The target was a DUF4298 domain-containing protein from Neobacillus.

Target sequence: MEQIIQFDNQLMEKILILEEECQKLSEQFKLQFQTEFQQGQSLSIDVVRLRKGKEASSDDLFEEDYESFIEIGLEHDGEYFPNGYIPLWKCKCEWLQKTGYLTCREIDDIKKTLTALLNEMVEDYGQETP

Starting minibinder: VELSAEEQAALLRFLFEQGMMPASFYRKLVRLLKAAPPNSRRRREILRVIARMERRYLRRRRQ

Folding the sequences together gives this model.
Amino acid sequence: MEQIIQFDNQLMEKILILEEECQKLSEQFKLQFQTEFQQGQSLSIDVVRLRKGKEASSDDLFEEDYESFIEIGLEHDGEYFPNGYIPLWKCKCEWLQKTGYLTCREIDDIKKTLTALLNEMVEDYGQETP
Amino acid sequence: VELSAEEQAALLRFLFEQGMMPASFYRKLVRLLKAAPPNSRRRREILRVIARMERRYLRRRRQ
Repeated sequence: MEQIIQFDNQLMEKILILEEECQKLSEQFKLQFQTEFQQGQSLSIDVVRLRKGKEASSDDLFEEDYESFIEIGLEHDGEYFPNGYIPLWKCKCEWLQKTGYLTCREIDDIKKTLTALLNEMVEDYGQETP
Repeated sequence: VELSAEEQAALLRFLFEQGMMPASFYRKLVRLLKAAPPNSRRRREILRVIARMERRYLRRRRQ
């Protein structure tokens, strides 16, 4: 991840676009890959936004302890199992200065990471006989 | 091979400390690992998740 110490409107817009593009990508991959899993296996792919461990919105993206990431998991037999995580943006405040950490991956790299993870999940879960 | 529950927890904590998962993931996996009976499907699923994250950690470290 790239470290950022200068917070301006250009950075804010870049993060908003990234999070929105990743949410659209997550929905596309969820629909595409759901058919690869067995009945009773529910795929979950979402952009998650947290601040201090609690749900947040993109309005908080420059706030201390904000983080956003793609979360990938599977619900099976009524239990959710987190399977993967792709960090997007994190904002910290240490003593005197806010420091941001932005993913160095472009959308195409995120797609490759998702595809690799989902193929591994399909192999692990989709080959079991009910 | 067959890690004890304590060894599994230690590996999970190490991966969390290396930034391989957010705190919410770590807390969920710890709870699931504590509740999973030995030699259960539930424990095997947790171990697969941990192994996947370990492989990603090792790949990142070689970069």

All structures and outcomes here were computed, with effects on binding inferred from modelled complexes rather than measured.

Mutant 1 changed the binder's phenylalanine 25 to leucine. Phe25, in helix 2, lay against the target's Glu71, Pro82, Gly84 and Tyr85. The mutant came out behind in the prediction and could not be placed reliably, so the starting design remained the incumbent. At this stage the interface may have depended on the ring's broad coverage.

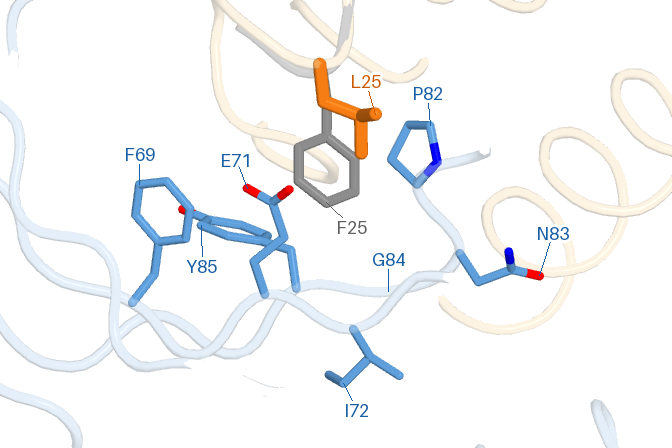
Phenylalanine 25 to leucine, overlaid on the incumbent's pose near target Glu71, Pro82 and Tyr85, with the old side chain gray, the new one orange and target residues blue. Throughout, dashed lines are the polar contacts of just the one model drawn; the text goes by what most predictions agree on, which may be fewer bonds.

Mutant 2 made two substitutions in helix 3, methionine 53 to phenylalanine and arginine 56 to histidine. Met53 had grazed the target's Asn83, while Arg56 rested on its Leu117. The pair ranked higher and was carried forward. Phe53 covered target Asn83 and Gly84, and His56 hydrogen-bonded to target Glu120, although the binder's Lys28 lost its salt bridge to Glu71. Glycine leaves a strand's backbone exposed, which plausibly suited a flat ring, but either substitution could have helped.

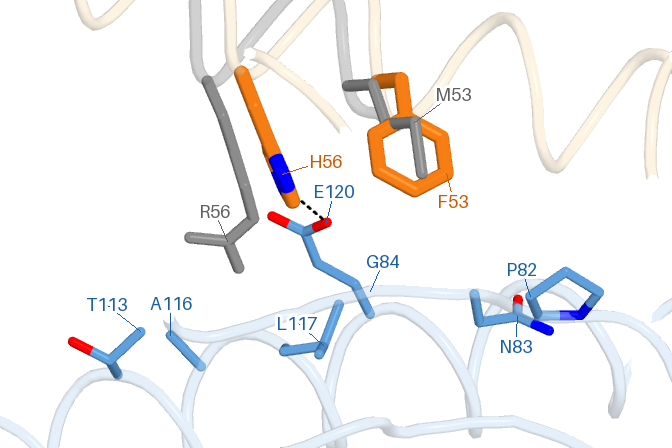
Methionine 53 to phenylalanine and arginine 56 to histidine, with target Asn83, Gly84, Leu117 and Glu120.

Mutant 3 changed phenylalanine 25 to isoleucine, replacing the ring that still spanned target Glu71, Pro82, Gly84 and Tyr85. It was computed to be strongly unfavorable and gave no trustworthy complex. As with leucine, a smaller side chain seemed insufficient in this background.

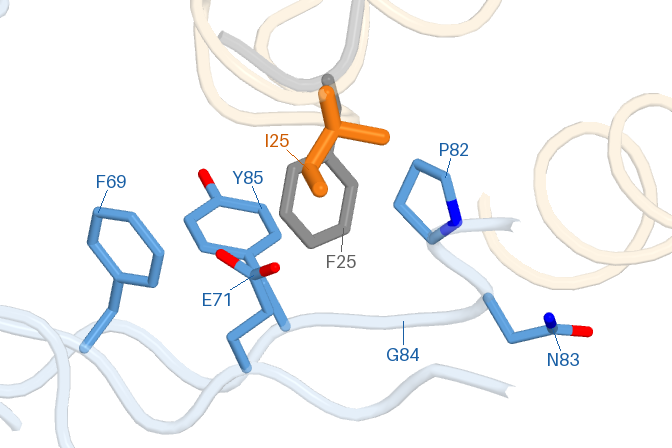
Phenylalanine 25 to isoleucine, overlaid on the incumbent's pose near target Glu71, Pro82 and Tyr85.

Mutant 4 combined arginine 48 to glutamine with phenylalanine 53 to methionine. Arg48, in helix 3, had formed a salt bridge with target Glu128, and Phe53 had covered target Asn83 and Gly84. The combination ranked lower. Gln48 leaned on the target's Asp124, and Met53 again only brushed Asn83. Losing the charge pair, the ring or both could have accounted for the drop.

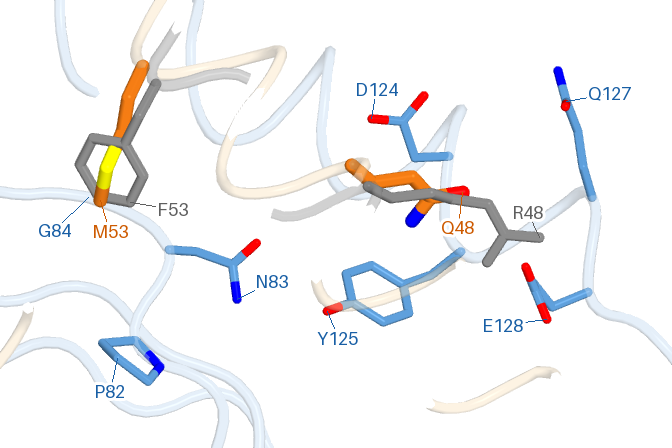
Arginine 48 to glutamine and phenylalanine 53 to methionine, with target Asn83, Gly84, Asp124 and Glu128.

Mutant 5 took glutamate 45 to lysine and arginine 52 to asparagine, both in helix 3. Glu45 had hydrogen-bonded to the target's His76 and Tyr125 and touched its Phe81. Arg52 had hydrogen-bonded to target Asn83, touched Met121 and formed salt bridges with Glu120 and Asp124. The prediction put this mutant far behind, with no dependable placement. A charge reversal and a shorter, neutral side chain probably disturbed two polar networks at once.

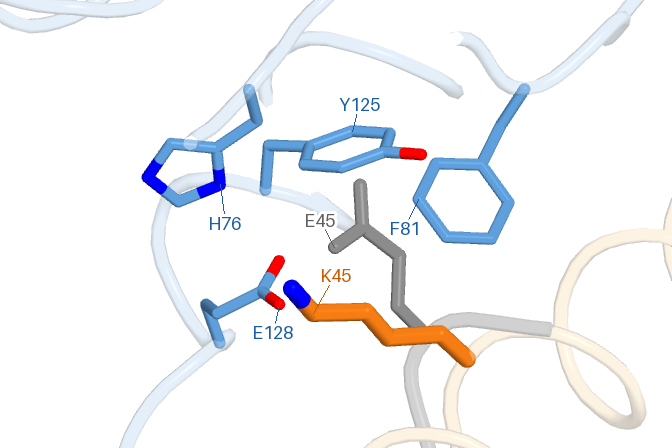
Glutamate 45 to lysine, with target His76, Phe81 and Tyr125.

Mutant 6 changed valine 49 to isoleucine, at a helix 3 position that contacted target Asn83. It came out far ahead in the prediction and became the incumbent. Ile49 reached the target's Phe81 as well as Asn83. The binder's Arg52 gained a hydrogen bond to the Asn83 backbone, while its Arg42 lost a salt bridge to Glu79. One extra carbon apparently filled a gap beside the target's ring.

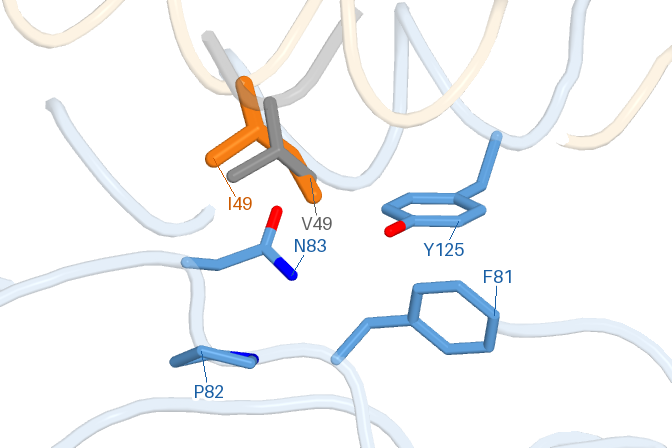
Valine 49 to isoleucine, with target Phe81 and Asn83.

Mutant 7 paired isoleucine 49 to phenylalanine with arginine 55 to tryptophan. Ile49 had sat against target Phe81 and Asn83, whereas Arg55, farther along helix 3, only skimmed target Glu120. This ranked far lower, and the binder's position became uncertain. A ring may have overfilled the space at 49, though tryptophan also removed a positive charge near an acidic surface.

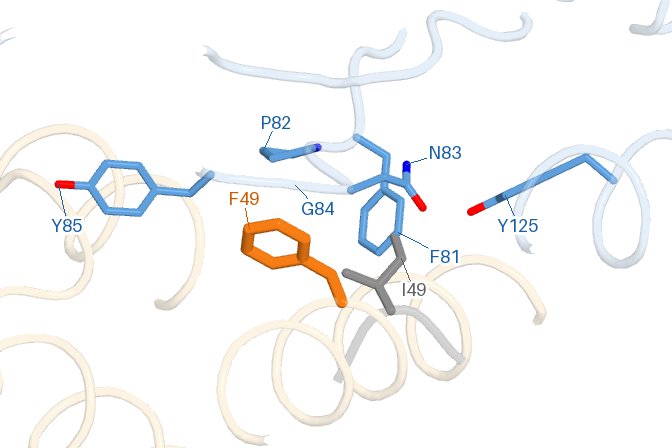
Isoleucine 49 to phenylalanine, with target Phe81, Asn83 and Tyr125.

Mutant 8 changed arginine 52 to lysine and arginine 59 to leucine. Arg52 had engaged the target's Asn83, Leu117, Glu120 and Asp124, while Arg59, late in helix 3, had no lasting partner. The computed effect was very unfavorable, and no reliable complex emerged. Lysine kept the charge but probably could not bridge as many partners as arginine's forked tip. A cost from Leu59 could not be excluded.

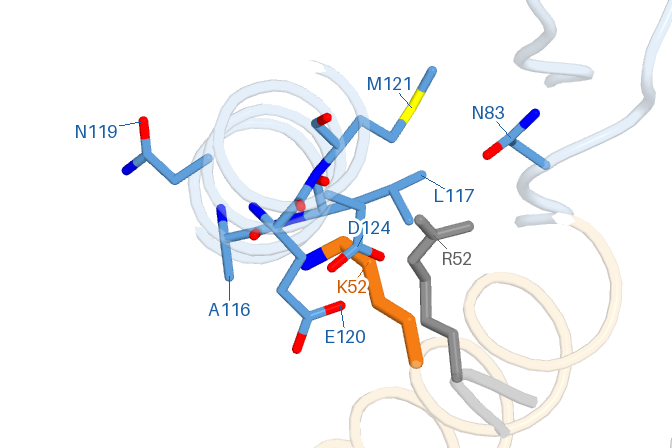
Arginine 52 to lysine, overlaid on the incumbent's pose near target Asn83, Glu120 and Asp124.

Mutant 9 joined arginine 48 to glutamine with phenylalanine 53 to tyrosine. Arg48 now rested on target Asp124, and Phe53 on target Asn83 and Gly84. The mutant fell behind in the prediction. Gln48 kept the Asp124 contact, and Tyr53 added hydrogen bonds to the target backbone at Pro82 and Gly84. Elsewhere, the binder's Arg55 gained a salt bridge to Glu120, but its Arg52 lost the backbone bond to Asn83 and its Phe25 left Gly84. The new bonds may not have repaid those shifts or the charge lost at 48.

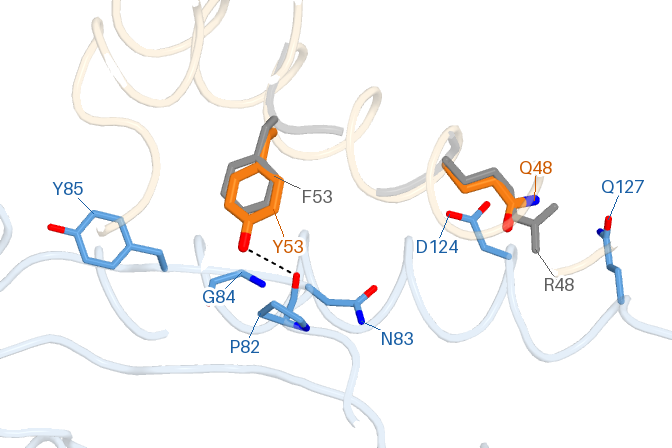
Arginine 48 to glutamine and phenylalanine 53 to tyrosine, with target Pro82, Gly84 and Asp124.

Mutant 10 changed only arginine 52 to threonine, at the position linking target Asn83 to Leu117, Glu120 and Asp124. It ranked far below the incumbent. Thr52 hardly reached Asn83 or the two acids, and the binder's Ile49 lost contact with Asn83. Binder Arg55 took up salt bridges with both acids and Arg42 regained target Glu79, yet these seemed a poor replacement for one arginine tying strand to helix.

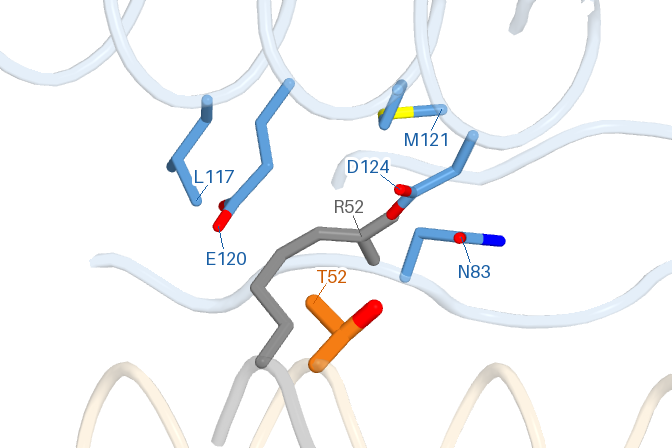
Arginine 52 to threonine, with target Asn83, Glu120 and Asp124.

Mutant 11 made lysine 28 to histidine in helix 2 and arginine 42 to lysine in helix 3. The old residues had touched target Pro82 and Phe81, respectively. The pair was computed to be favorable and became the incumbent. His28 lay against the target's Tyr80 and Pro82 and hydrogen-bonded to the Tyr80 backbone. Lys42 kept Phe81 and formed a salt bridge with target Glu79. Both plausibly tightened the hold on this strand, though neither was tested alone.

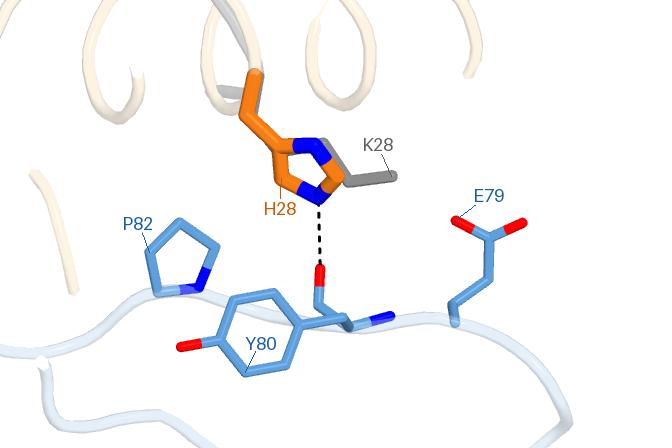
Lysine 28 to histidine, with target Glu79, Tyr80 and Pro82.

Mutant 12 changed serine 24 to valine and arginine 41 to histidine. Ser24 had made glancing contact with target Leu50 and Phe69, and Arg41, early in helix 3, with target Glu128 and Pro130. It came out far behind in the prediction, without a credible placement. Such faint contacts did not explain so large a loss.

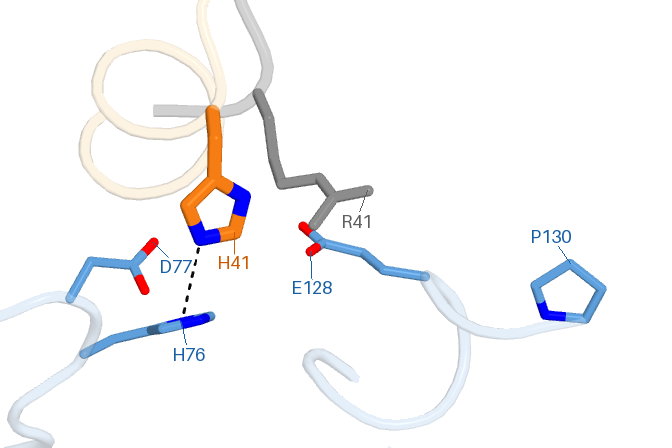
Arginine 41 to histidine, with target Asp77, Glu128 and Pro130.

Mutant 13 changed proline 22 to tryptophan, in the loop before helix 2, where the proline nestled against target Phe69 and Tyr85. The substitution ranked much lower and left the complex poorly defined. Tryptophan may have been too bulky, or the loop may have needed proline's rigidity.

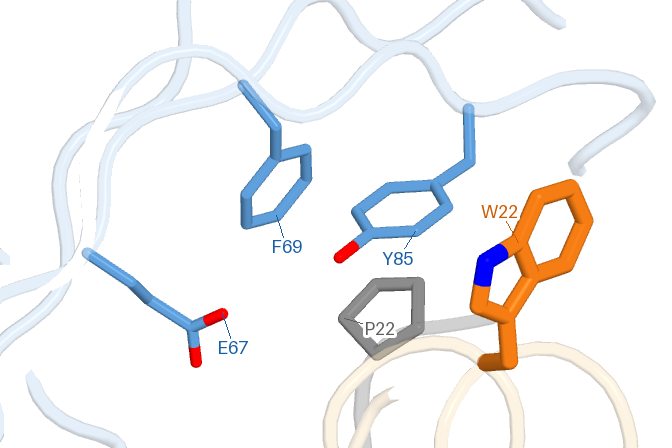
Proline 22 to tryptophan, overlaid on the incumbent's pose near target Phe69 and Tyr85.

Mutant 14 changed arginine 52 to glycine, removing the side chain bonded to target Asn83, Glu120 and Asp124. It was computed to be unfavorable. Gly52 made no lasting contact, and the binder's His56 lost its hydrogen bond to Glu120. The missing polar network was again the likely cause, though the contacts did not show why glycine cost less than threonine had in the earlier background.

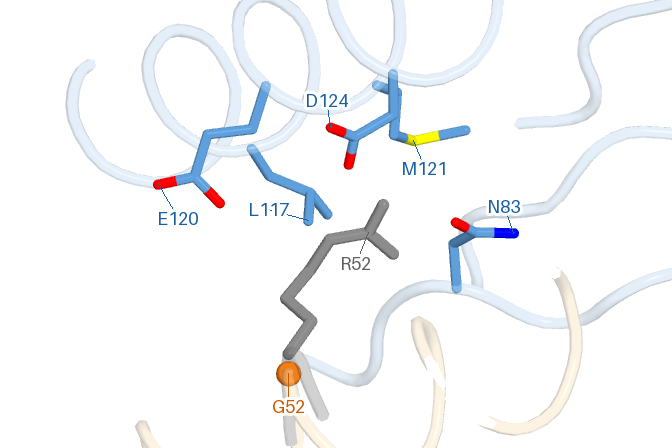
Arginine 52 to glycine, with target Asn83, Glu120 and Asp124.

Mutant 15 changed phenylalanine 25 to isoleucine, now alongside His28, Lys42 and Ile49. The ring still touched target Glu71, Pro82, Gly84 and Tyr85. The mutant came out ahead in the prediction and was kept. Ile25 contacted only Glu71 and Pro82, while the binder's Arg52 gained Met121 and gave up its Asn83 backbone bond. These contacts did not explain the gain. Since the same substitution had been strongly unfavorable in mutant 3, the intervening changes may have secured the binder enough to make the ring dispensable.

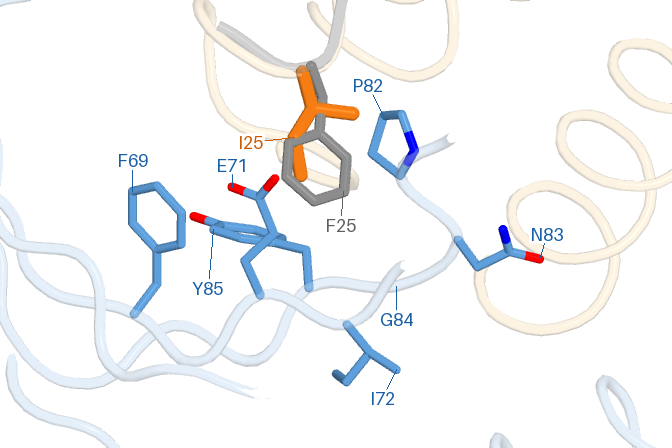
Phenylalanine 25 to isoleucine, with target Glu71, Pro82, Gly84 and Tyr85.

Mutant 16 combined arginine 41 to asparagine with phenylalanine 53 to glutamine. Arg41 now formed a salt bridge with target Glu128, and Phe53 still covered target Asn83 and Gly84. It ranked lower than the incumbent. Asn41 found no stable partner, and Gln53 only grazed the target from Pro82 to Tyr85. The lost salt bridge and ring probably outweighed a new contact between binder Ile25 and Tyr85.

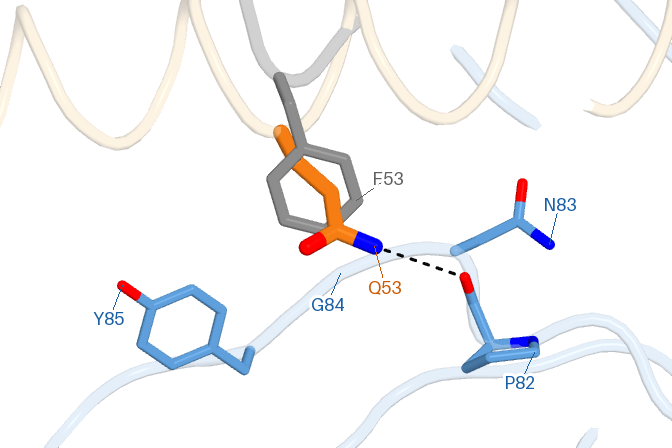
Phenylalanine 53 to glutamine, with target Pro82, Asn83, Gly84 and Tyr85.

Mutant 17 changed isoleucine 49 to tyrosine and arginine 55 to glutamate. Ile49 had fitted against target Phe81 and Asn83, and Arg55 had paired with target Glu120. The result was computed to be highly unfavorable, with no convincing placement. Crowding at 49 and repulsion between Glu55 and Glu120 were both plausible and could not be separated.

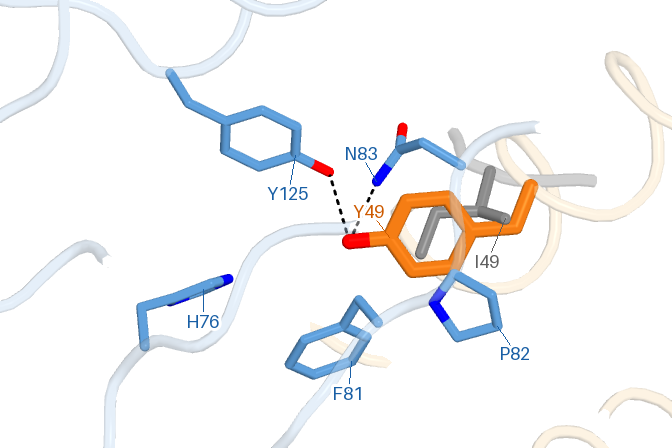
Isoleucine 49 to tyrosine, with target Phe81, Asn83 and Tyr125.

The best design was mutant 15, which ranked far above the start and had a confidently predicted interface. It carried Ile25, His28, Lys42, Ile49, Phe53 and His56.

Final sequence: VELSAEEQAALLRFLFEQGMMPASIYRHLVRLLKAAPPNSRKRREILRIIARFERHYLRRRRQ

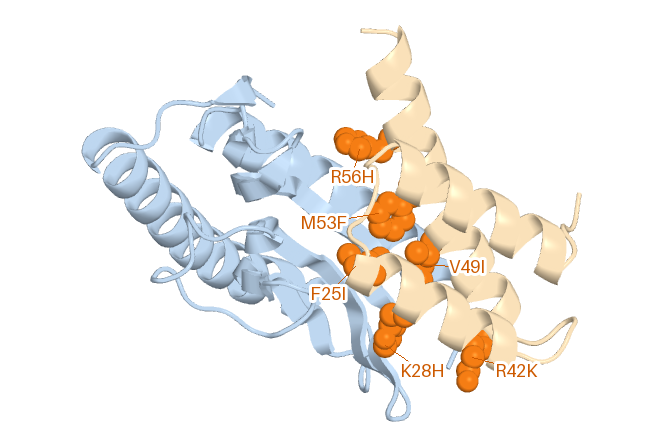
The final complex, with the target pale blue, the binder pale orange and side chains that differ from the start as orange spheres.

Overall, the predictions favored close-fitting, mostly nonpolar cover over the target's strand from Phe81 to Gly84. Binder Ile49 gave the clearest single gain, supported by Leu29, Leu32 and Phe53, with Pro22 against target Phe69 and Tyr85. Position 25 depended on context, preferring phenylalanine early and isoleucine later. Around this core, the models favored Arg52 linking target Asn83 to Glu120 and Asp124. The final model also set binder Glu45 against target His76 and Tyr125, His28 against the Tyr80 backbone, and positive side chains at 41, 42, 48, 55 and 59 against the target's acids.

The predictions disfavored tryptophan at binder position 22 and every replacement tried for Arg52. On the weaker evidence of paired substitutions, they also argued against aromatic rings at 49, replacing Phe53, reversing the charge at 45 or 55, and removing arginines that faced the target's acidic surface.